# Shaping a minibinder against a Shewanella LprI-like domain

The site posed a problem of mixed chemistry: its helices set tyrosines and aliphatic side chains among acidic and basic ones, so a binder had to cover greasy surface while accommodating the charges around it. The target was a Shewanella protein containing a lysozyme inhibitor LprI-like N-terminal domain, and the binder was a 63-residue design that faced it with two helices.

Target sequence: MRKFKMLVLLLFSFTAMAEDDSKQLKKEWNETCRNATSYKHGNYCLLKLEEKAVVLLDKKYQTLLEYLKKPDKDRLVDAQNKWIKYVTADCLFYSPTSKEGDYSYTYNVGCRLTHKLQRLEKLEDYNFGKGCNGCSW

Starting binder: MITKSDKKLFDLAFELAQKASAAQSEASFDPEMKKALRAIKKVLFKLQDIYYDLEEKEKKEKQ

Predicted structure:
């Protein structure tokens, strides 16, 4: 009993030290891109983070698709495609790329990055194989 | 030393990276088109990395 409680605390501590990719990228955003010395340098930093987010999101999405069977696979594909269209529309409303100036570019990529990190976090929350009340997967 | 040509190349790389990243976000692409977009972005990022390295060296030389 006492040894079991100590083992449980150690296991809990180890799992609490693991970070999701979305949390790691949010940390990199806050620690590096906010310290940029020019507007274009800050925008460049955001574009590199967005590419990292795109790669991780694609990887996670494909991993989920490989696990899923129809019709759940088709539902995730449909949701992802609609999410892409939503983000595009939302970020055009937030900061139209047709306006001149470095600020509109930075706000637009920031909007896309925010959405991609939120989506990555959502996909990370799926816990396939561990049970889910009312889920088909 | 940063030349006028270096600045022009950086400005082009900046503009193309904006457009490429926006286009990549707007739709699902054929897998080969996605590969091409990522390859293009990698080159554009490299050019911007080189420019900022030159800028940093120039700042240190003026101190």
């Amino acid at each position: 009993m006492r040894k079991f409680k100590m083992l449980v605390l150690l296991l809990f501590s180890f799992t609490a030290m693991a970070e999701d990719d979305s949390k790691q990228l949010k940390k990199e955003w806050n620690e590096t891109c906010r310290n940029a010395t020019s507007y274009k340098h800050g925008n460049y930093c955001l574009l590199k983070l967005e590419e990292k987010a795109v790669v991780l999101l694609d990887k996670k999405y494909q991993t989920l698709l490989e696990y899923l069977k129809k019709p759940d696979k088709d539902r995730l594909v449909d949701a992802q495609n609609k999410w892409i269209k939503y983000v595009t529309a939302d970020c055009l409303f937030y900061s139209p790329t047709s306006k001149e100036g470095d600020y509109s570019y930075t706000y637009n990529v920031g909007c896309r990055l925010t959405h991609k990190l939120q989506r990555l976090e959502k996909l990370e929350d799926y816990n396939f194989g561990k049970g889910c009340n009312g889920c088909s997967w | 030393m940063i030349t006028k040509s270096d600045k022009k190349l950086f400005d082009l790389a900046f503009e193309l990276a904006q457009k490429a990243s926006a286009a990549q976000s707007e739709a699902s692409f054929d897998p080969e088109m996605k590969k091409a977009l990522r390859a293009i972005k990698k080159v554009l990022f490299k050019l911007q990395d080189i420019y900022y390295d030159l800028e940093e060296k120039e700042k240190k030389e003026k101190q």

All structures were computed, and every change in binding reflects a prediction about the modelled interface, not a measurement. Each mutant was made from, and compared with, the best design so far, called the template.

## 1. F to L at position 14

Replacing F with L at position 14, in the binder's first helix, was expected to help. The phenylalanine had rested against the target's K40, N43 and Y105; leucine kept K40 and traded the others for Y44. The smaller side chain may have fitted this spot more comfortably. The mutant became the template.

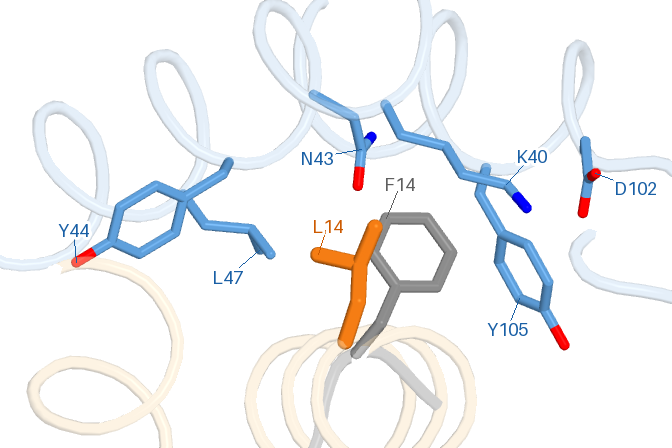
F to L at position 14 near target K40, N43, Y44 and Y105, with the old side chain gray, the new one orange and target residues blue. Only one of the repeated predictions is pictured each time, with dashes for its possible hydrogen bonds; some don't hold up in repeat predictions, and the text doesn't count them.

## 2. Q to N at position 18

With Q to N at position 18, also in the first helix, the mutant was predicted to bind far better. Both amides hydrogen-bonded to the target's N43 and lay against its L47 and Y105. The contacts alone did not explain so large a gain, though the shorter chain may have made the same bond with less strain. N18 was carried forward.

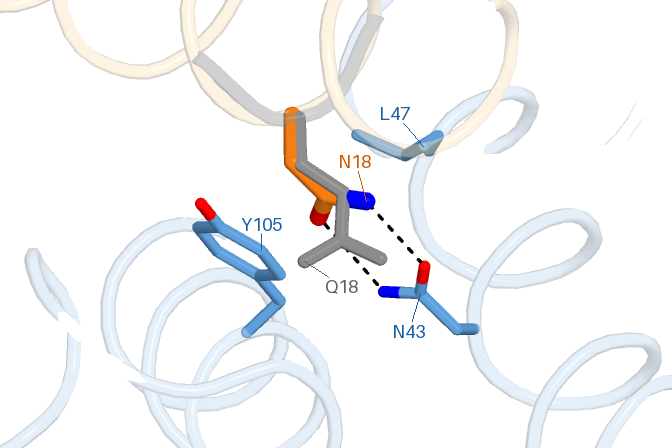
Q to N at position 18, with target N43, L47 and Y105.

## 3. I to A at position 40

Changing I to A at position 40, in the second helix, left predicted binding about the same. Neither side chain made lasting contact with the target, which probably explained the indifference. The template kept I40.

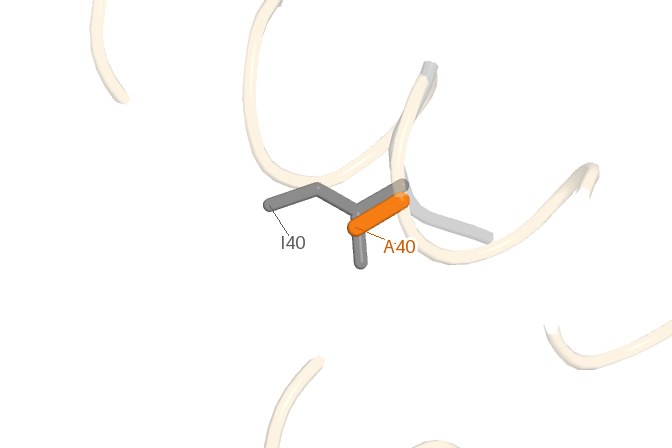
I to A at position 40, with no target residue near enough to draw.

## 4. Q to I at position 24

The replacement of Q with I at position 24 was expected to hurt. This first-helix glutamine had only grazed the target's E51 and V54, and isoleucine found no consistent partner. The binder's R38 also lost its salt bridge to E51, so the cost may have been indirect. Q24 stayed.

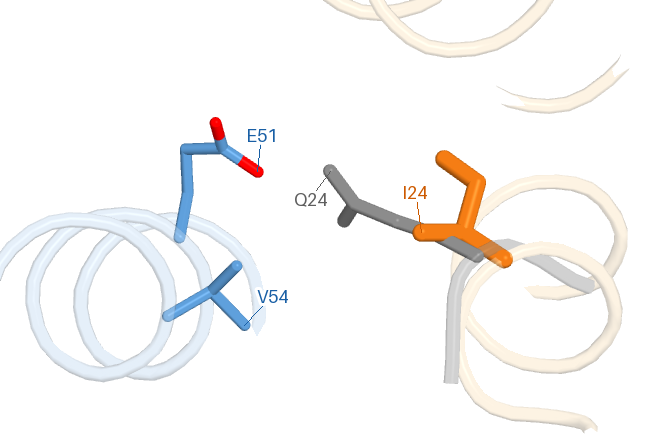
Q to I at position 24, beside target E51 and V54.

## 5. K to F at position 34

K to F at position 34, in the second helix, made little predicted difference. A salt bridge to the target's D58 gave way to a glancing contact with its V54, suggesting that this ion pair contributed little. The template was unchanged.

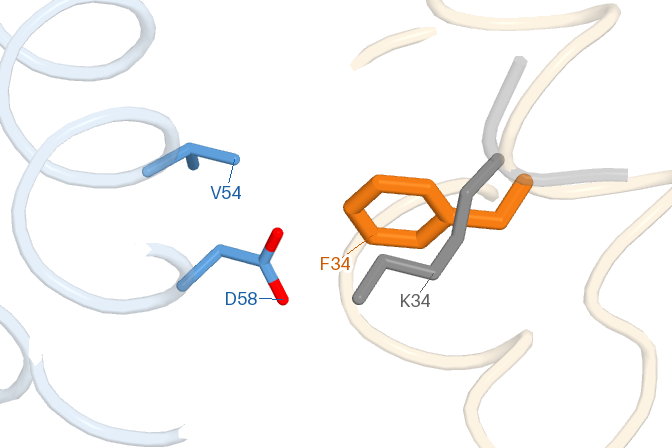
K to F at position 34, with target V54 and D58.

## 6. K to R at position 41

Changing K to R at position 41 gave a poorer predicted binder. From the second helix, lysine had both paired with the target's E51 and lain along it. Arginine kept the salt bridge but lost the packing, so charge alone seemed insufficient. The lysine was retained.

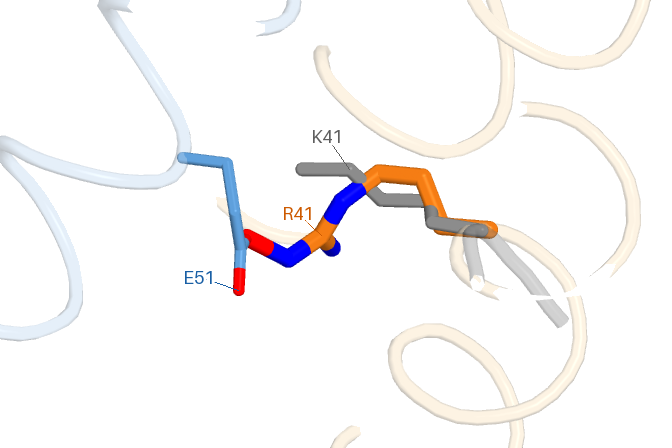
K to R at position 41, facing target E51.

## 7. Q to R at position 48

The mutant with Q to R at position 48 was expected to be a much weaker binder. Arginine preserved this second-helix position's contact with the target's Y44 and added a hydrogen bond to its H41. On the other helix, however, the binder's S25 lost its bonds to target E50 and K116. The longer, charged side chain may have shifted the whole binder, and it was discarded.

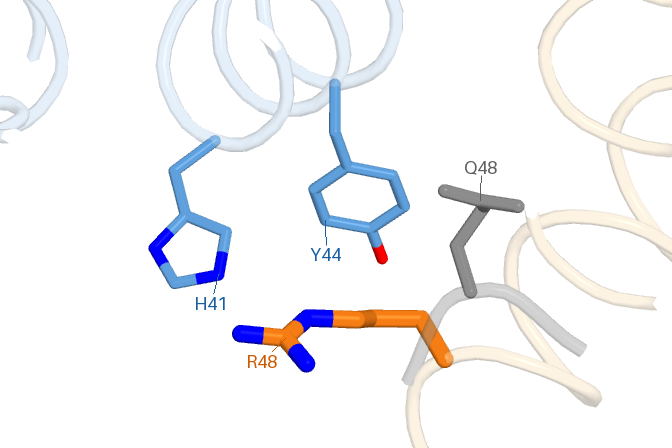
Q to R at position 48, with target H41 and Y44.

## 8. N to V at position 18

N to V at position 18 was expected to hurt badly. Valine still touched the target's L47 and Y105 but could not hydrogen-bond to its N43. That bond apparently mattered, although glutamine had shown that making it was not the whole story. N18 remained.

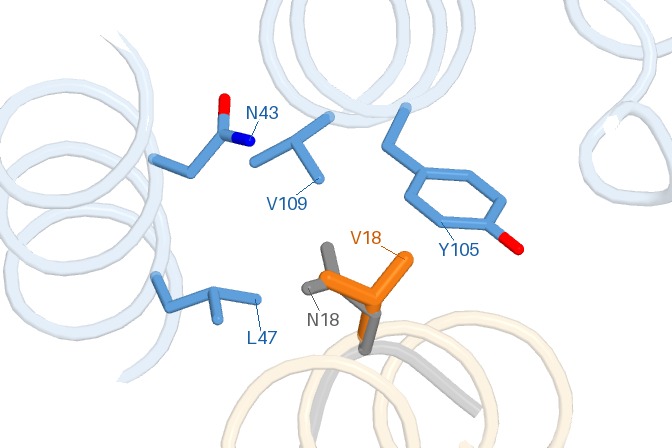
N to V at position 18, among target N43, L47, Y105 and V109.

## 9. N to W at position 18

Replacing N with W at position 18 produced a far poorer predicted binder. The indole kept the contacts with target L47 and Y105, reached T97, N108 and V109, and hydrogen-bonded to the Y105 backbone, but gave up N43. Extra surface did not seem to substitute for a short, well-placed amide, and the template kept asparagine.

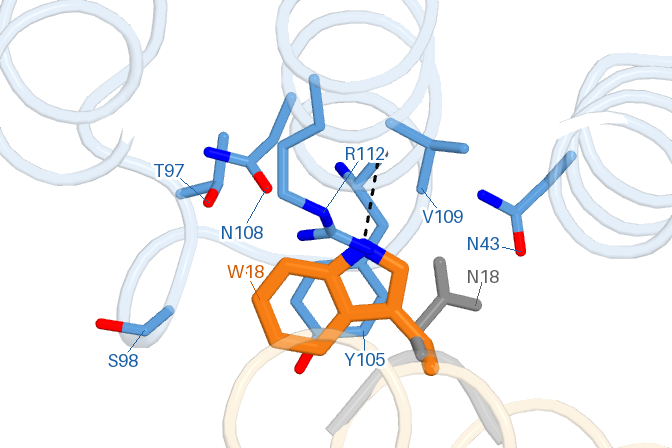
N to W at position 18, with target N43, T97, Y105, N108 and V109.

## 10. K to R at position 19

With K to R at position 19, in the first helix, predicted binding was essentially unchanged. Lysine had brushed the target's K99 and Y105, whereas arginine hydrogen-bonded to the K99 backbone and to Y105. Such bonds may have been worth little in competition with water. K19 stayed.

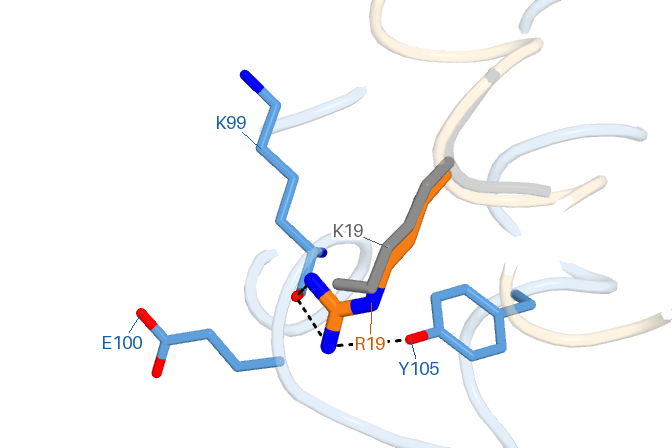
K to R at position 19, near target K99, E100 and Y105.

## 11. L to I at position 14

The mutant carrying L to I at position 14 was predicted to bind much worse. Isoleucine held on to the target's K40 but missed Y44, as phenylalanine had. Since the two isomers differ only in branching, shape seemed to count for more than greasiness. Leucine was kept.

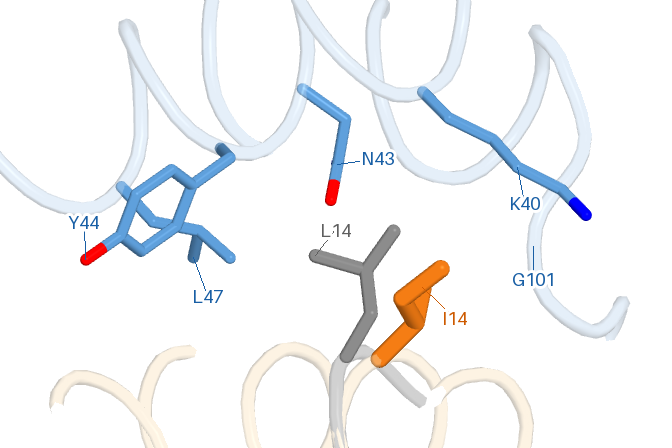
L to I at position 14, with target K40, N43, Y44 and L47.

## 12. F to H at position 45

F to H at position 45 was expected to make a far weaker binder. This second-helix phenylalanine had nestled among the target's Y44, L47, K48 and E51, with its backbone hydrogen-bonded to Y44. Histidine retained only L47 and K48, and was probably too small and polar for the patch. F45 remained.

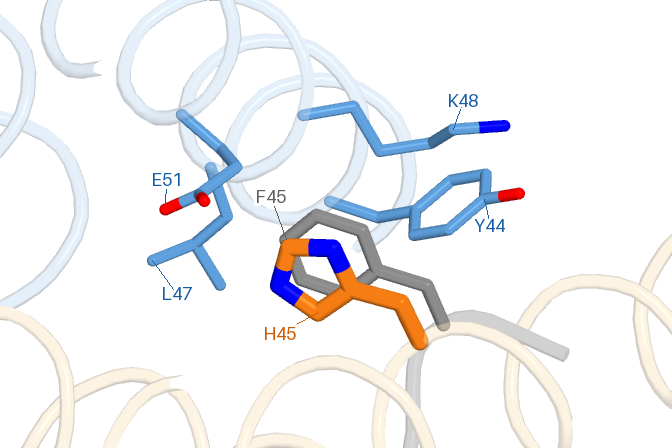
F to H at position 45, among target Y44, L47, K48 and E51.

## 13. S to D at position 25 and K to R at position 34

Together, S to D at position 25 and K to R at position 34 gave a better predicted binder. Near the end of the first helix, serine had hydrogen-bonded to the target's E50 and K116. Aspartate formed salt bridges with target R112 and K116 and touched I84, despite sitting close to the like-charged E50. The binder's S21 gained hydrogen bonds to E50 and R112, while R34 preserved the bridge to target D58.

The new ion pairs offered a plausible explanation, but neither replacement was tested alone, so neither could take the credit. Both entered the template.

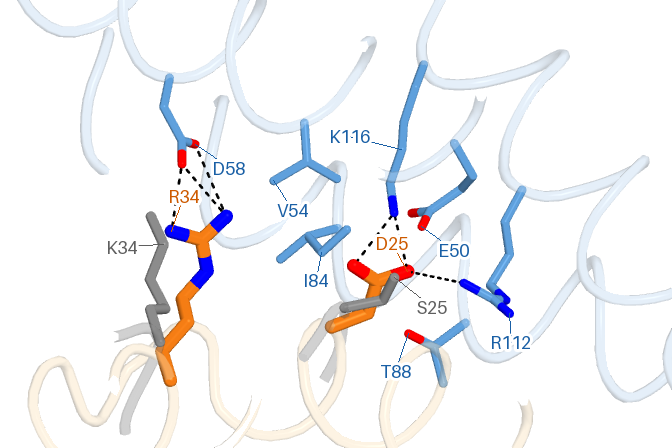
S to D at position 25 and K to R at position 34, with target E50, D58, I84, R112 and K116.

## 14. P to R at position 31 and Y to F at position 52

Combining P to R at position 31 with Y to F at position 52 was expected to hurt severely. In the template's second helix, P31 had no regular target partner, while Y52 lay against target H41 and Y44 and hydrogen-bonded to the H41 backbone. The mutant could not be placed reliably on the target, so its contacts offered no explanation. It was set aside.

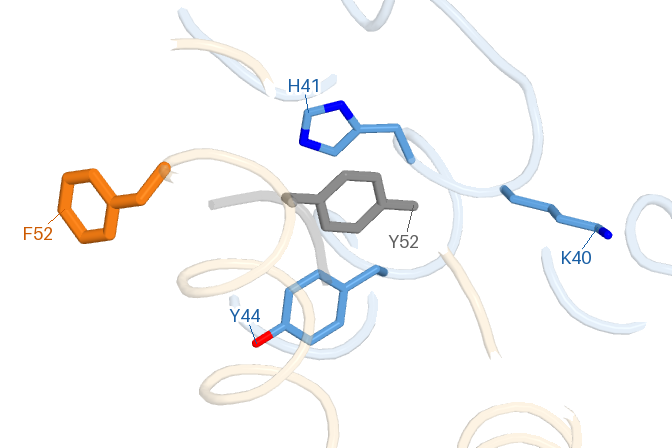
Y to F at position 52, with the mutant laid onto the template's pose beside target K40, H41 and Y44.

## 15. Y to F at position 52

On its own, Y to F at position 52 was predicted to bind worse. The ring still met the target's H41 and Y44, but the bond to the H41 backbone went with the hydroxyl, the likely cause. The loss was smaller than in the double mutant, suggesting that R31 had added to the damage there. Y52 stayed.

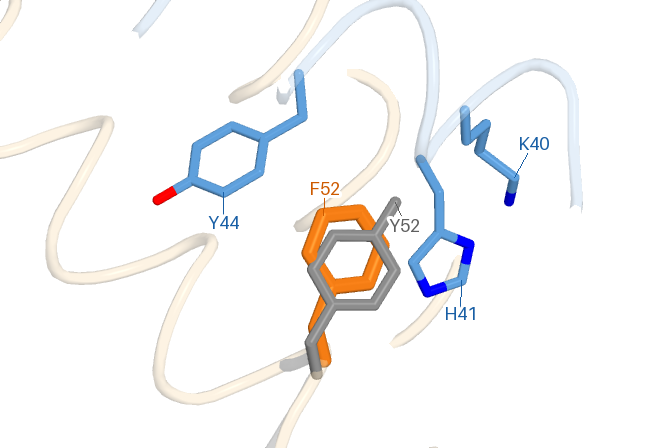
Y to F at position 52, with target K40, H41 and Y44.

## 16. P to R at position 31 and R to S at position 38

The mutant with P to R at position 31 and R to S at position 38 was a much poorer predicted binder. In the second helix, R38 had bridged the target's E51 and D58, which serine could not do. Again the modelled binding arrangement was too uncertain to read. Proline may have helped to start that helix, but its replacement was never tested alone and the blame could not be divided. Neither change was kept.

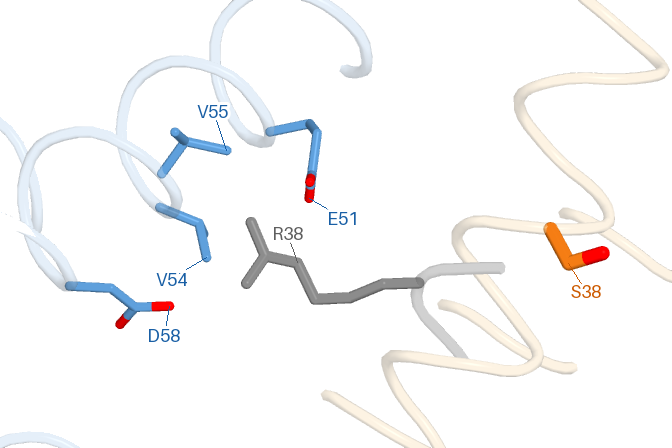
R to S at position 38, with the mutant laid onto the template's pose near target E51, V54, V55 and D58.

## The final design

The best design was mutant 13, carrying L14, N18, D25 and R34. It had a confidently modelled interface and was expected to be a far stronger binder than the starting design.

Final binder: MITKSDKKLFDLALELANKASAAQDEASFDPEMRKALRAIKKVLFKLQDIYYDLEEKEKKEKQ

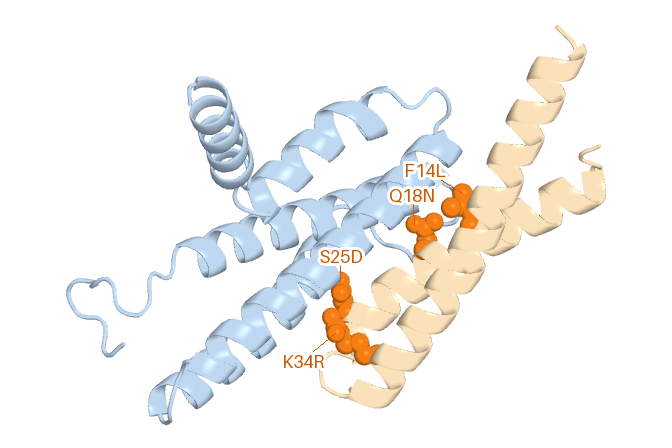
The final complex, with the target pale blue, the binder pale orange and the side chains that differ from the start as orange spheres.

## What this target wants

On the binder's first helix, the predictions favored leucine at 14, reaching target K40 and Y44, and a short amide at 18, bonded to target N43. On the second, they favored phenylalanine at 45 over the target's Y44 and L47, lysine at 41 along its E51, glutamine at 48, and tyrosine at 52 with its hydroxyl on the target's H41 backbone. Aspartate at 25, facing target R112 and K116, was favored in combination with arginine at 34. Binder positions 19, 34 and 40 tolerated the single replacements tried.

The predictions argued against isoleucine at 14 or 24, hydrophobic residues at 18, arginine at 41 or 48, histidine at 45 and phenylalanine at 52. P31 and R38 looked safest left alone, though that evidence came only from double mutants.